The target was a YgjP-like metallopeptidase domain-containing protein: MLRARAKRELPARVAAYAAAMGVTPAGVRITSARTRFGSCNARNSLCFSCYLMANAQPAIDYVIVHELAHIRHKNHSAAFWAEVAKVFPDYRTRRAMLFMPALEKETM

The starting antibody Fv, numbered sequentially along each chain: VH: EVQLVQSGGDLVQPGGSLRLSCAVSGFTSDASIMTWVRQAPGRGLEWVSLIILPYSTSYADSVKGRFTISRDNSKNTLYLQMNSLRVEDTAVYYCARGDVSLFKPYEKDYWGQGTLVTVSS VL: DIQMTQSPSALSASVGDRVTITCQASQDVYNKLNWYQQKPGKAPKLLIYDASKLYTGVPSRFSGGGSGTDFTFTISSLQPEDIATYYCHQGYLLKYTFGQGTKVELK

This is the structural model for those sequences.
Amino acid sequence: MLRARAKRELPARVAAYAAAMGVTPAGVRITSARTRFGSCNARNSLCFSCYLMANAQPAIDYVIVHELAHIRHKNHSAAFWAEVAKVFPDYRTRRAMLFMPALEKETM
Amino acid sequence: EVQLVQSGGDLVQPGGSLRLSCAVSGFTSDASIMTWVRQAPGRGLEWVSLIILPYSTSYADSVKGRFTISRDNSKNTLYLQMNSLRVEDTAVYYCARGDVSLFKPYEKDYWGQGTLVTVSS
Amino acid sequence: DIQMTQSPSALSASVGDRVTITCQASQDVYNKLNWYQQKPGKAPKLLIYDASKLYTGVPSRFSGGGSGTDFTFTISSLQPEDIATYYCHQGYLLKYTFGQGTKVELK
């Protein structure tokens, strides 16, 4: 359920924000990680946990922008947060909305 | 082929309201960025609003709080609801659609034919 | 907001002339700079996207260059059908901006 939604919805939304931010990810993959919602590796490949999809859309979009900003900054410096804030000045509010679903079945 | 057909332009008084429509034929894509752009008579182009489907919106400061961009997926139609209209909102309004993808830069750029909104007493 | 300053505001040129228009952004827009052509009574048409990429079906006499804050648009040999107003557009982030336009006329 969440994995199918993630595969259907996330690549398109990543493409839209990547275009807006002027960056190009090498790829987008969906995982079942429970320790983080997203990642960006040194080769600019992005991964997103399918459990991200249990969150509200503003929080999902924040995670997308967070990982895209790593294409320019492979750290969490002031420059990284400035890049995120250019897209979402309210990123702190969006981040605070995030939750990891409980280990029960994906029934929500 | 994709076409954008606009309607809803009219003469309205200051303080009035109007809803513009932009009917999109030919596709549904979650990657699409749709926009409204206006042009006052004899003036240049001015960006008004955009939407990244399904709900992420942005507005020019001159219209924020008065205009609302939205889309009806069942009719494949983009709307611009304009409230508290002012004389300076008088313009031809264009809708536009740009497709994007991870693997292809802008392949398609589509514009409606424009519709005139006149705000005067 | 990112301001786009376009120069010149108008120019006159002869058929066959090289025409150059510049656009300056108030901050870095990377390569997210597009060029549109507009003829009277018509919707704008995309010519160049992402600073330098030619849109499908656009003649090769049109080109673009630059990055960051300073961009150029060139018509290598002006044709009569190129008489129009040209706009730069920054597509960086979620708040777009157009330049004020450059009207190109025949001498």
């Amino acid at each position: 359920m969440l994995r199918a939604r993630a595969k259907r919805e996330l690549p398109a939304r990543v493409a839209a924000y990547a275009a807006a931010m002027g960056v190009t990810p090498a790829g987008v993959r969906i995982t079942s990680a429970r320790t983080r919602f997203g990642s960006c590796n040194a080769r600019n490949s992005l991964c997103f946990s399918c459990y991200l999809m249990a969150n509200a859309q503003p929080a999902i979009d924040y995670v997308i922008v967070h990982e895209l900003a790593h294409i320019r900054h492979k750290n969490h410096s002031a420059a990284f947060w400035a890049e995120v804030a250019k897209v979402f000045p309210d990123y702190r509010t969006r981040r605070a909305m995030l939750f990891m679903p409980a280990l029960e079945k994906e029934t929500m | 082929e994709v076409q954008l057909v606009q309607s809803g332009g009219d003469l309205v008084q200051p303080g009035g309201s109007l809803r513009l429509s932009c009917a999109v034929s030919g596709f549904t894509s979650d990657a699409s960025i749709m926009t409204w752009v206006r042009q006052a008579p004899g003036r240049g182009l001015e960006w008004v609003s955009l939407i990244i489907l399904p709900y992420s919106t942005s507005y020019a400061d001159s219209v924020k709080g008065r205009f609302t961009i939205s889309r009806d997926n069942s009719k494949n139609t983009l709307y611009l609801q304009m409230n508290s209209l002012r004389v300076e909102d008088t313009a031809v309004y264009y809708c536009a659609r740009g497709d994007v993808s991870l693997f292809k830069p802008y392949e398609k750029d589509y514009w409606g034919q424009g519709t005139l909104v006149t705000v005067s007493s | 907001d990112i301001q786009m300053t376009q120069s010149p505001s108008a120019l006159s040129a002869s058929v066959g002339d090289r025409v150059t228009i510049t656009c300056q952004a108030s901050q870095d827009v990377y390569n997210k700079l597009n060029w549109y052509q507009q003829k009277p009574g018509k919707a704008p048409k995309l010519l160049i996207y992402d600073a330098s990429k030619l849109y499908t079906g656009v003649p090769s006499r049109f080109s673009g260059g630059g990055s960051g804050t300073d961009f150029t648009f060139t018509i290598s040999s002006l044709q009569p059908e190129d008489i129009a107003t040209y706009y730069c557009h920054q597509g960086y982030l979620l708040k777009y901006t157009f330049g004020q336009g450059t009207k190109v006329e025949l001498k």

Nothing was measured in a laboratory; all structures and effects on binding are a model's predictions.

The first step paired heavy Leu53Gly with light Leu94Ile. The backbone of heavy Leu53 had hydrogen-bonded to target Arg13, and light Leu94 had rested against target Tyr17. The pair ranked lower than the starting design, which remained the running best. No reliable pose emerged. Glycine may have loosened the heavy loop, but this step could not separate the two mutations.

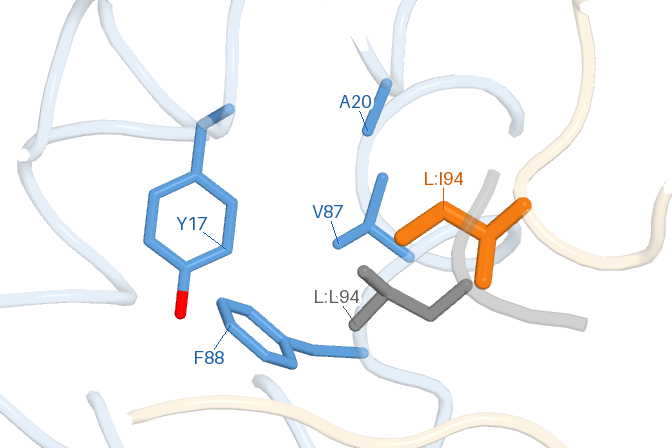
Light Leu94Ile, with the old side chain in gray, the new one in orange, and target Tyr17, Ala20, Val87 and Phe88 in blue. Here and below, any dashes link polar atoms that lie close in one sampled model; only those that persist from model to model count as bonds in the text.

Step two made heavy Ser101Arg and Leu102Lys in CDR-H3. The serine had only grazed target Ala15, while the leucine sat among target Val14, Ala15, Pro25 and Val28. This variant ranked lower and could not be placed with confidence. That patch is nonpolar and probably suited a charged lysine poorly, though the arginine may have contributed.

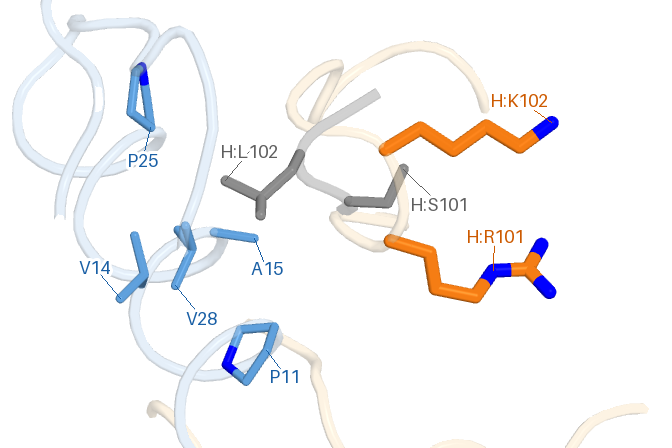
Heavy Leu102Lys and Ser101Arg beside target Pro11, Val14, Ala15, Pro25 and Val28.

Next came heavy Ser29Phe, at a CDR-H1 position with no lasting target contact. It ranked far lower, and its binding mode was unresolved. Contacts did not explain the drop; perhaps the large ring disturbed the loop's shape.

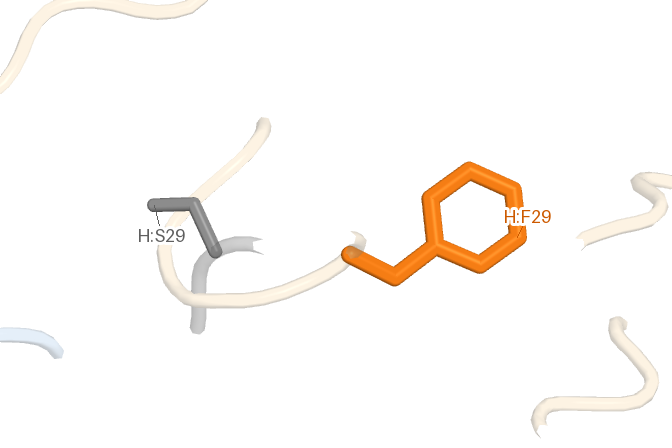
Heavy Ser29Phe laid onto the earlier pose, with no target residue near enough to draw.

Step four combined heavy Leu53Lys with light Tyr30Lys and Gly91Asp. Heavy Leu53 had its backbone bond to target Arg13, light Tyr30 leaned on target Arg72, and light Gly91 brushed target Ala19 and Ala20. The result ranked far lower, without a dependable pose. Lysines near target arginines could have been repelled, and the aspartate could have been costly to bury.

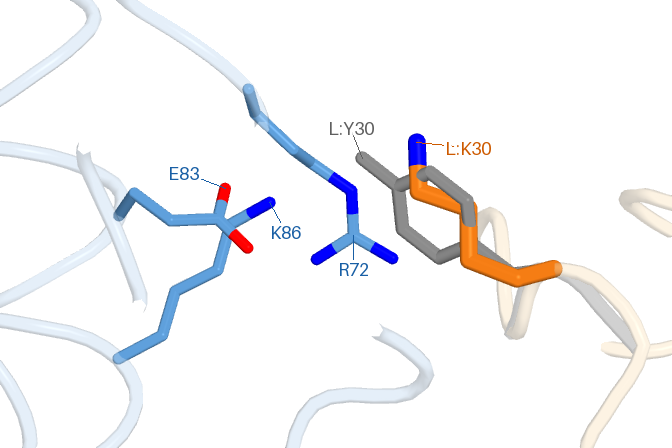
Light Tyr30Lys laid onto the earlier pose, with target Arg72, Glu83 and Lys86.

In step five the mutations were heavy Asp30Ser and Tyr106Val. The aspartate had just reached target Ala12, and the tyrosine had no regular partner on the target. The rank was about unchanged, so neither was kept. The new residues stayed just as peripheral. Elsewhere, heavy Ser56 lost its hydrogen bond to target Arg13, while packing appeared at target Tyr17, Ala20 and Arg72, possibly an even trade.

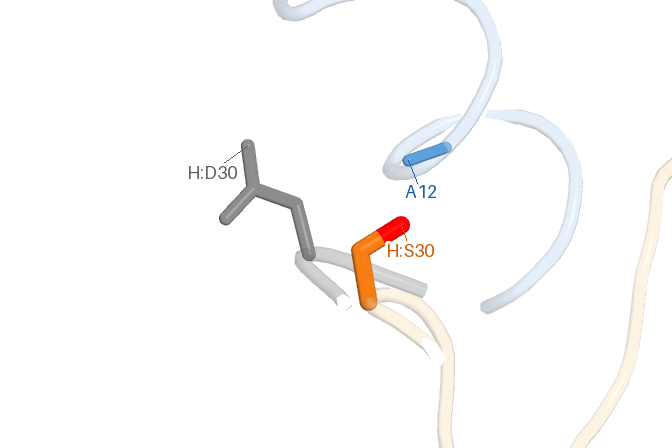
Heavy Asp30Ser next to target Ala12.

Light Lys95Pro followed, changing a CDR-L3 residue that had no stable contact with the target. This ranked far lower than the running best, and the model found no convincing pose. Proline restricts the backbone, so it may have distorted the neighbouring light residues 92 to 94, which did touch the target.

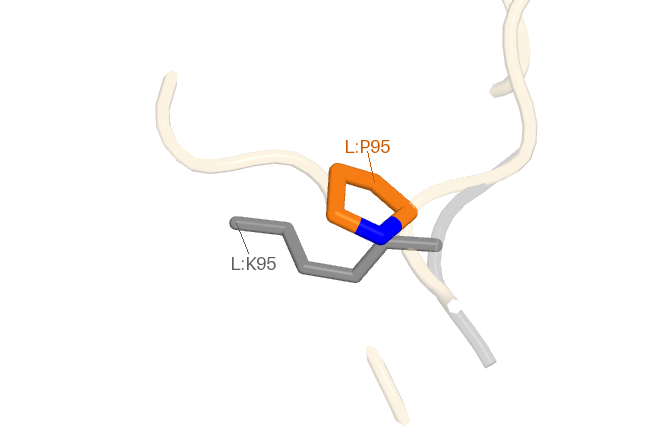
Light Lys95Pro laid onto the earlier pose, with no target residue in drawing range.

Step seven introduced heavy Ile52Gln and light Tyr92Asp. The isoleucine had lain against target Ala16 and Tyr17, and the tyrosine against target Met21. Together the mutations ranked far lower, leaving the placement uncertain. Both put a more polar group where a side chain had packed, so lost hydrophobic contact was a plausible cause.

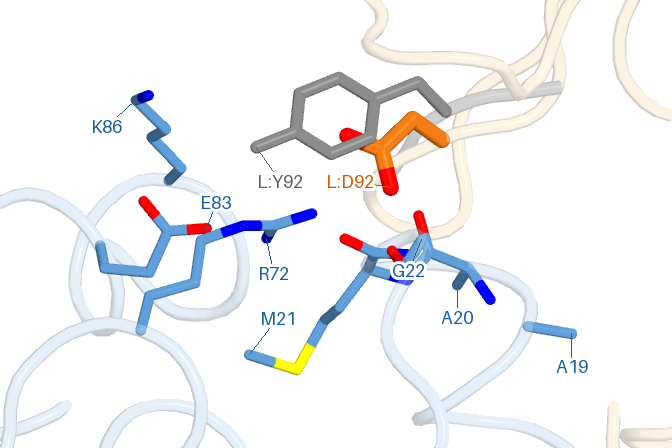
Light Tyr92Asp laid onto the earlier pose, with target residues including Met21, Arg72, Glu83 and Lys86.

Heavy Pro54Trp, heavy Val100Phe and light Leu93Gln made up step eight. The proline had skimmed target Arg13 and Gln57, and the valine had covered target Ala15 and Ala16. The leucine had touched target Lys86 and shared a backbone hydrogen bond with target Ala20. The design ranked far lower and gave no trustworthy complex. The bigger rings may not have fitted against the target helix, though no single mutation could be blamed.

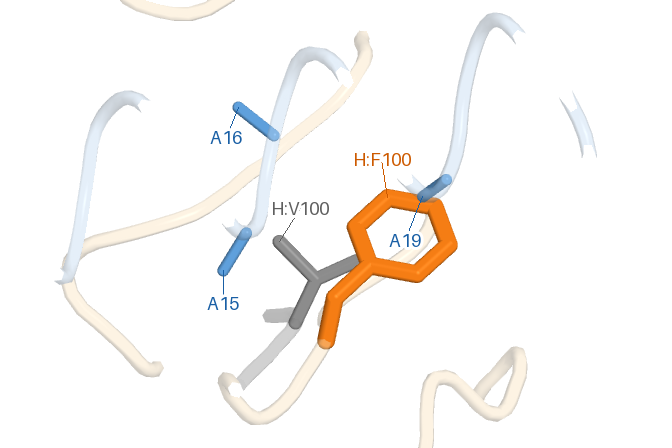
Heavy Val100Phe facing target Ala15, Ala16 and Ala19.

Step nine revisited heavy Tyr106Val and light Leu94Ile. The tyrosine had made no steady contact, and the leucine had met target Tyr17. This pairing ranked higher and became the running best. The pose shifted, and light Ile94 packed against target Ala20, Met21 and Val87, with a backbone-to-backbone hydrogen bond to that alanine. Heavy Ile33 and Ile52 also reached target Ala20, while heavy-chain hydrogen bonds to target Arg13 and Asp61 disappeared. Better nonpolar packing probably outweighed those losses. Each mutation had already appeared in a discarded variant, so its partner evidently mattered, which cast suspicion on heavy Leu53Gly in step one.

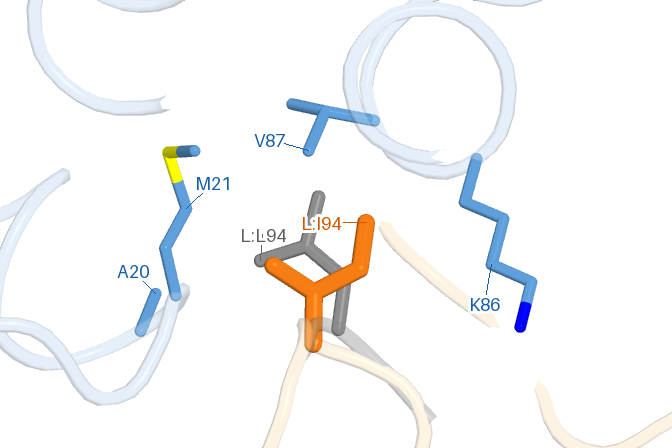
Light Leu94Ile, with the old binder laid onto the new pose, near target Ala20, Met21, Lys86 and Val87.

On that background came heavy Asp30Ser, heavy Ser56Thr and light Gly91Asn. Heavy Ser56 had both hydrogen-bonded to and packed against target Tyr17. The aspartate had only grazed target Ala12, and the glycine target Ala19, Ala20 and Gly22. The trio ranked higher, and all were carried forward. Heavy Thr56 kept the serine's contacts and added target Phe88, while the other two stayed marginal. Light Lys32 regained a bond to the backbone of target Ala19 and light Tyr92 returned to target Met21, though heavy Ile33 and Ile52 lost some packing. Threonine keeps a hydroxyl and adds a methyl, a likely benefit that was never tested alone.

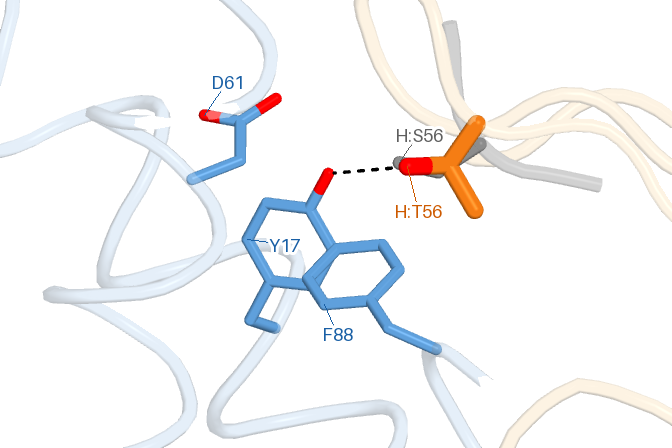
Heavy Ser56Thr with target Tyr17, Asp61 and Phe88.

Step eleven was heavy Ser32Tyr, where the serine had no consistent target contact. It ranked far lower, with no clear pose. As at heavy position 29, contacts offered no explanation, but CDR-H1 may have lacked room for a ring.

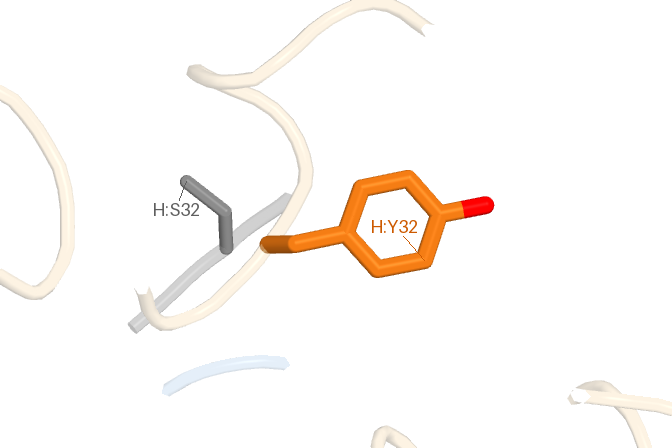
Heavy Ser32Tyr, with no target residue close enough to show.

Then came heavy Gly98Arg at the base of CDR-H3, another position without a lasting target contact. The mutation ranked higher and joined the running best. The arginine made no steady target contact either, so the interface did not account for the gain. It might have supported the loop from within the antibody.

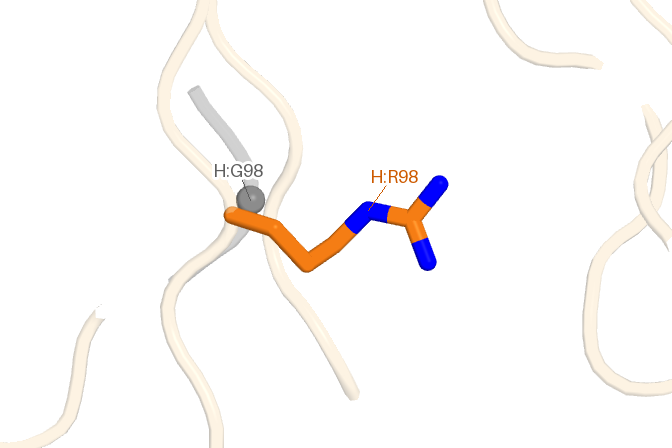
Heavy Gly98Arg, with no target residue close enough to show.

Step thirteen tried heavy Met34Glu and Phe103Asp. The methionine had not engaged the target, whereas the phenylalanine had lain over target Ala26 and Gly27. The variant ranked about level with the running best and was set aside. Neither acid held a target contact, which suggested that the ring's packing was dispensable, unless the two mutations offset each other.

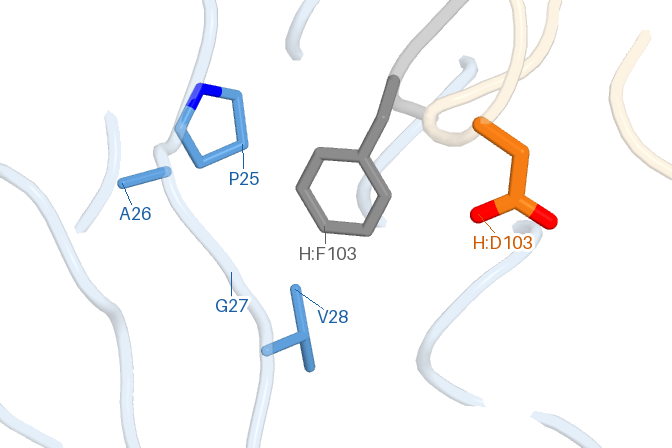
Heavy Phe103Asp alongside target Pro25, Ala26, Gly27 and Val28.

Heavy Tyr55Pro and light Leu93Gly were next. The tyrosine had touched target Gln57; the leucine had packed against target Met21 and Lys86 and bonded through its backbone to target Ala20. Ranking higher, this design became the running best. Heavy Pro55 still met target Gln57, and light Gly93 kept the backbone bond. Target Lys86 now hydrogen-bonded to light Gln27 and packed against light Tyr92, while the backbone of heavy Pro54 bonded to target Arg13. Removing the leucine may have made room for its neighbours, and the proline may have steadied CDR-H2, but their shares were unknown.

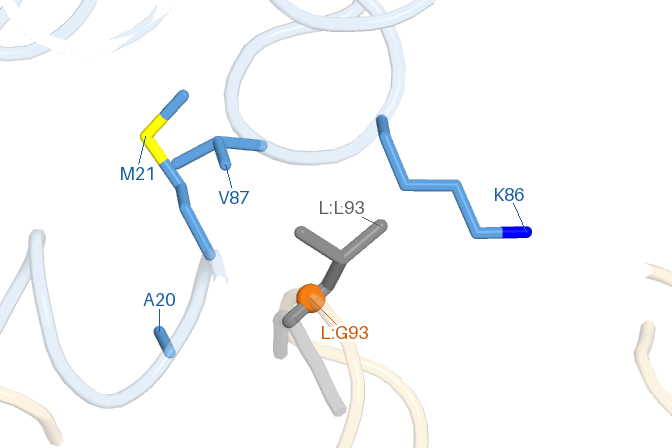
Light Leu93Gly with target Ala20, Met21, Lys86 and Val87.

Step fifteen made light Asn31His, where the asparagine had scarcely reached target Gly22. The rank hardly moved, and the mutation was left behind. Histidine did pack against that glycine, but such a small contact apparently added little.

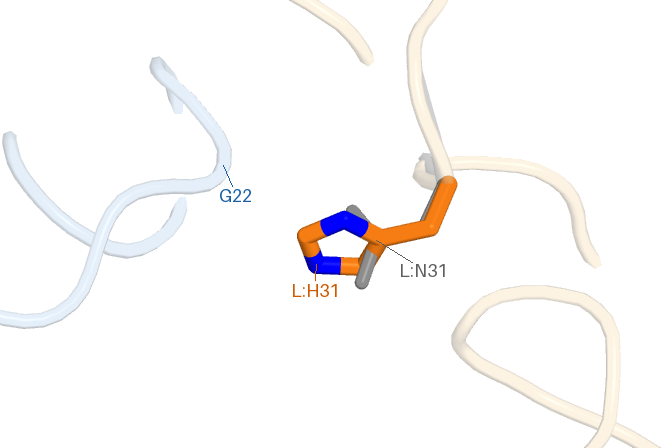
Light Asn31His beside target Gly22.

Step sixteen combined heavy Pro55Ala and light Asn31Asp. The proline had rested on target Gln57, and the asparagine had brushed target Gly22. This ranked about the same, so the running best stood. Neither new residue kept a steady contact. Heavy Pro54 lost its bond to target Arg13 but packed against that residue and target Gln57, which, among other small shifts, may have compensated.

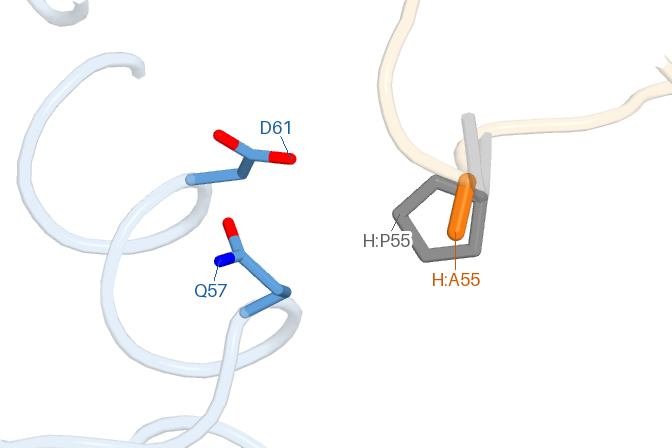
Heavy Pro55Ala near target Gln57 and Asp61.

The best design overall came from step fourteen. It carried heavy Asp30Ser, Tyr55Pro, Ser56Thr, Gly98Arg and Tyr106Val, with light Gly91Asn, Leu93Gly and Leu94Ile. It ranked far higher than the start, and its interface was predicted with confidence.

Its sequence: VH: EVQLVQSGGDLVQPGGSLRLSCAVSGFTSSASIMTWVRQAPGRGLEWVSLIILPPTTSYADSVKGRFTISRDNSKNTLYLQMNSLRVEDTAVYYCARRDVSLFKPVEKDYWGQGTLVTVSS VL: DIQMTQSPSALSASVGDRVTITCQASQDVYNKLNWYQQKPGKAPKLLIYDASKLYTGVPSRFSGGGSGTDFTFTISSLQPEDIATYYCHQNYGIKYTFGQGTKVELK

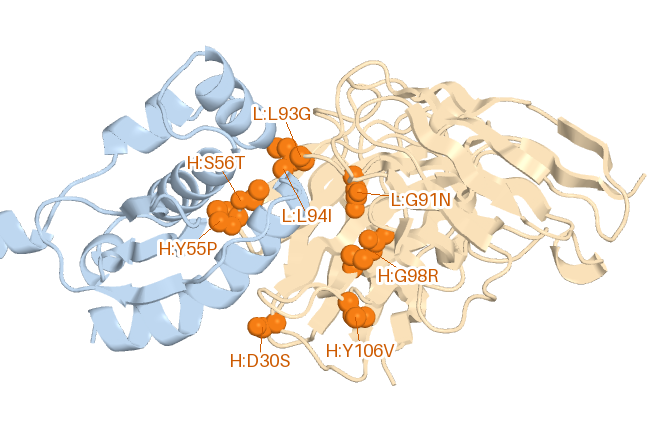
The whole final complex, with the target in pale blue, the binder in pale orange and side chains that differ from the start as orange spheres.

The predictions favored medium-sized nonpolar side chains against the target's alanine-rich helix and its surroundings: heavy Ile52 on target Tyr17, heavy Val100 on target Ala15 and Ala19, heavy Leu102 among target Val14, Ala15, Pro25 and Val28, and light Ile94 on target Val87. Heavy position 56 was well served by threonine, which both packed against and hydrogen-bonded to target Tyr17. Tyrosines suited light positions 30 and 92, lying against target Arg72 and Met21 respectively and bonding to target Glu83. Light position 93 needed no side chain for its bond to target Ala20, and arginine was favored over glycine at heavy 98 despite making no steady contact.

The predictions argued against aromatic rings at heavy 29 and 32 and proline at light 95, each tested alone. With less certainty, because the mutations came in groups, they also disfavored extra bulk at heavy 54 and 100, glycine or lysine at heavy 53, and charged or strongly polar replacements for the packing residues at heavy 52 and 102 and light 30 and 92.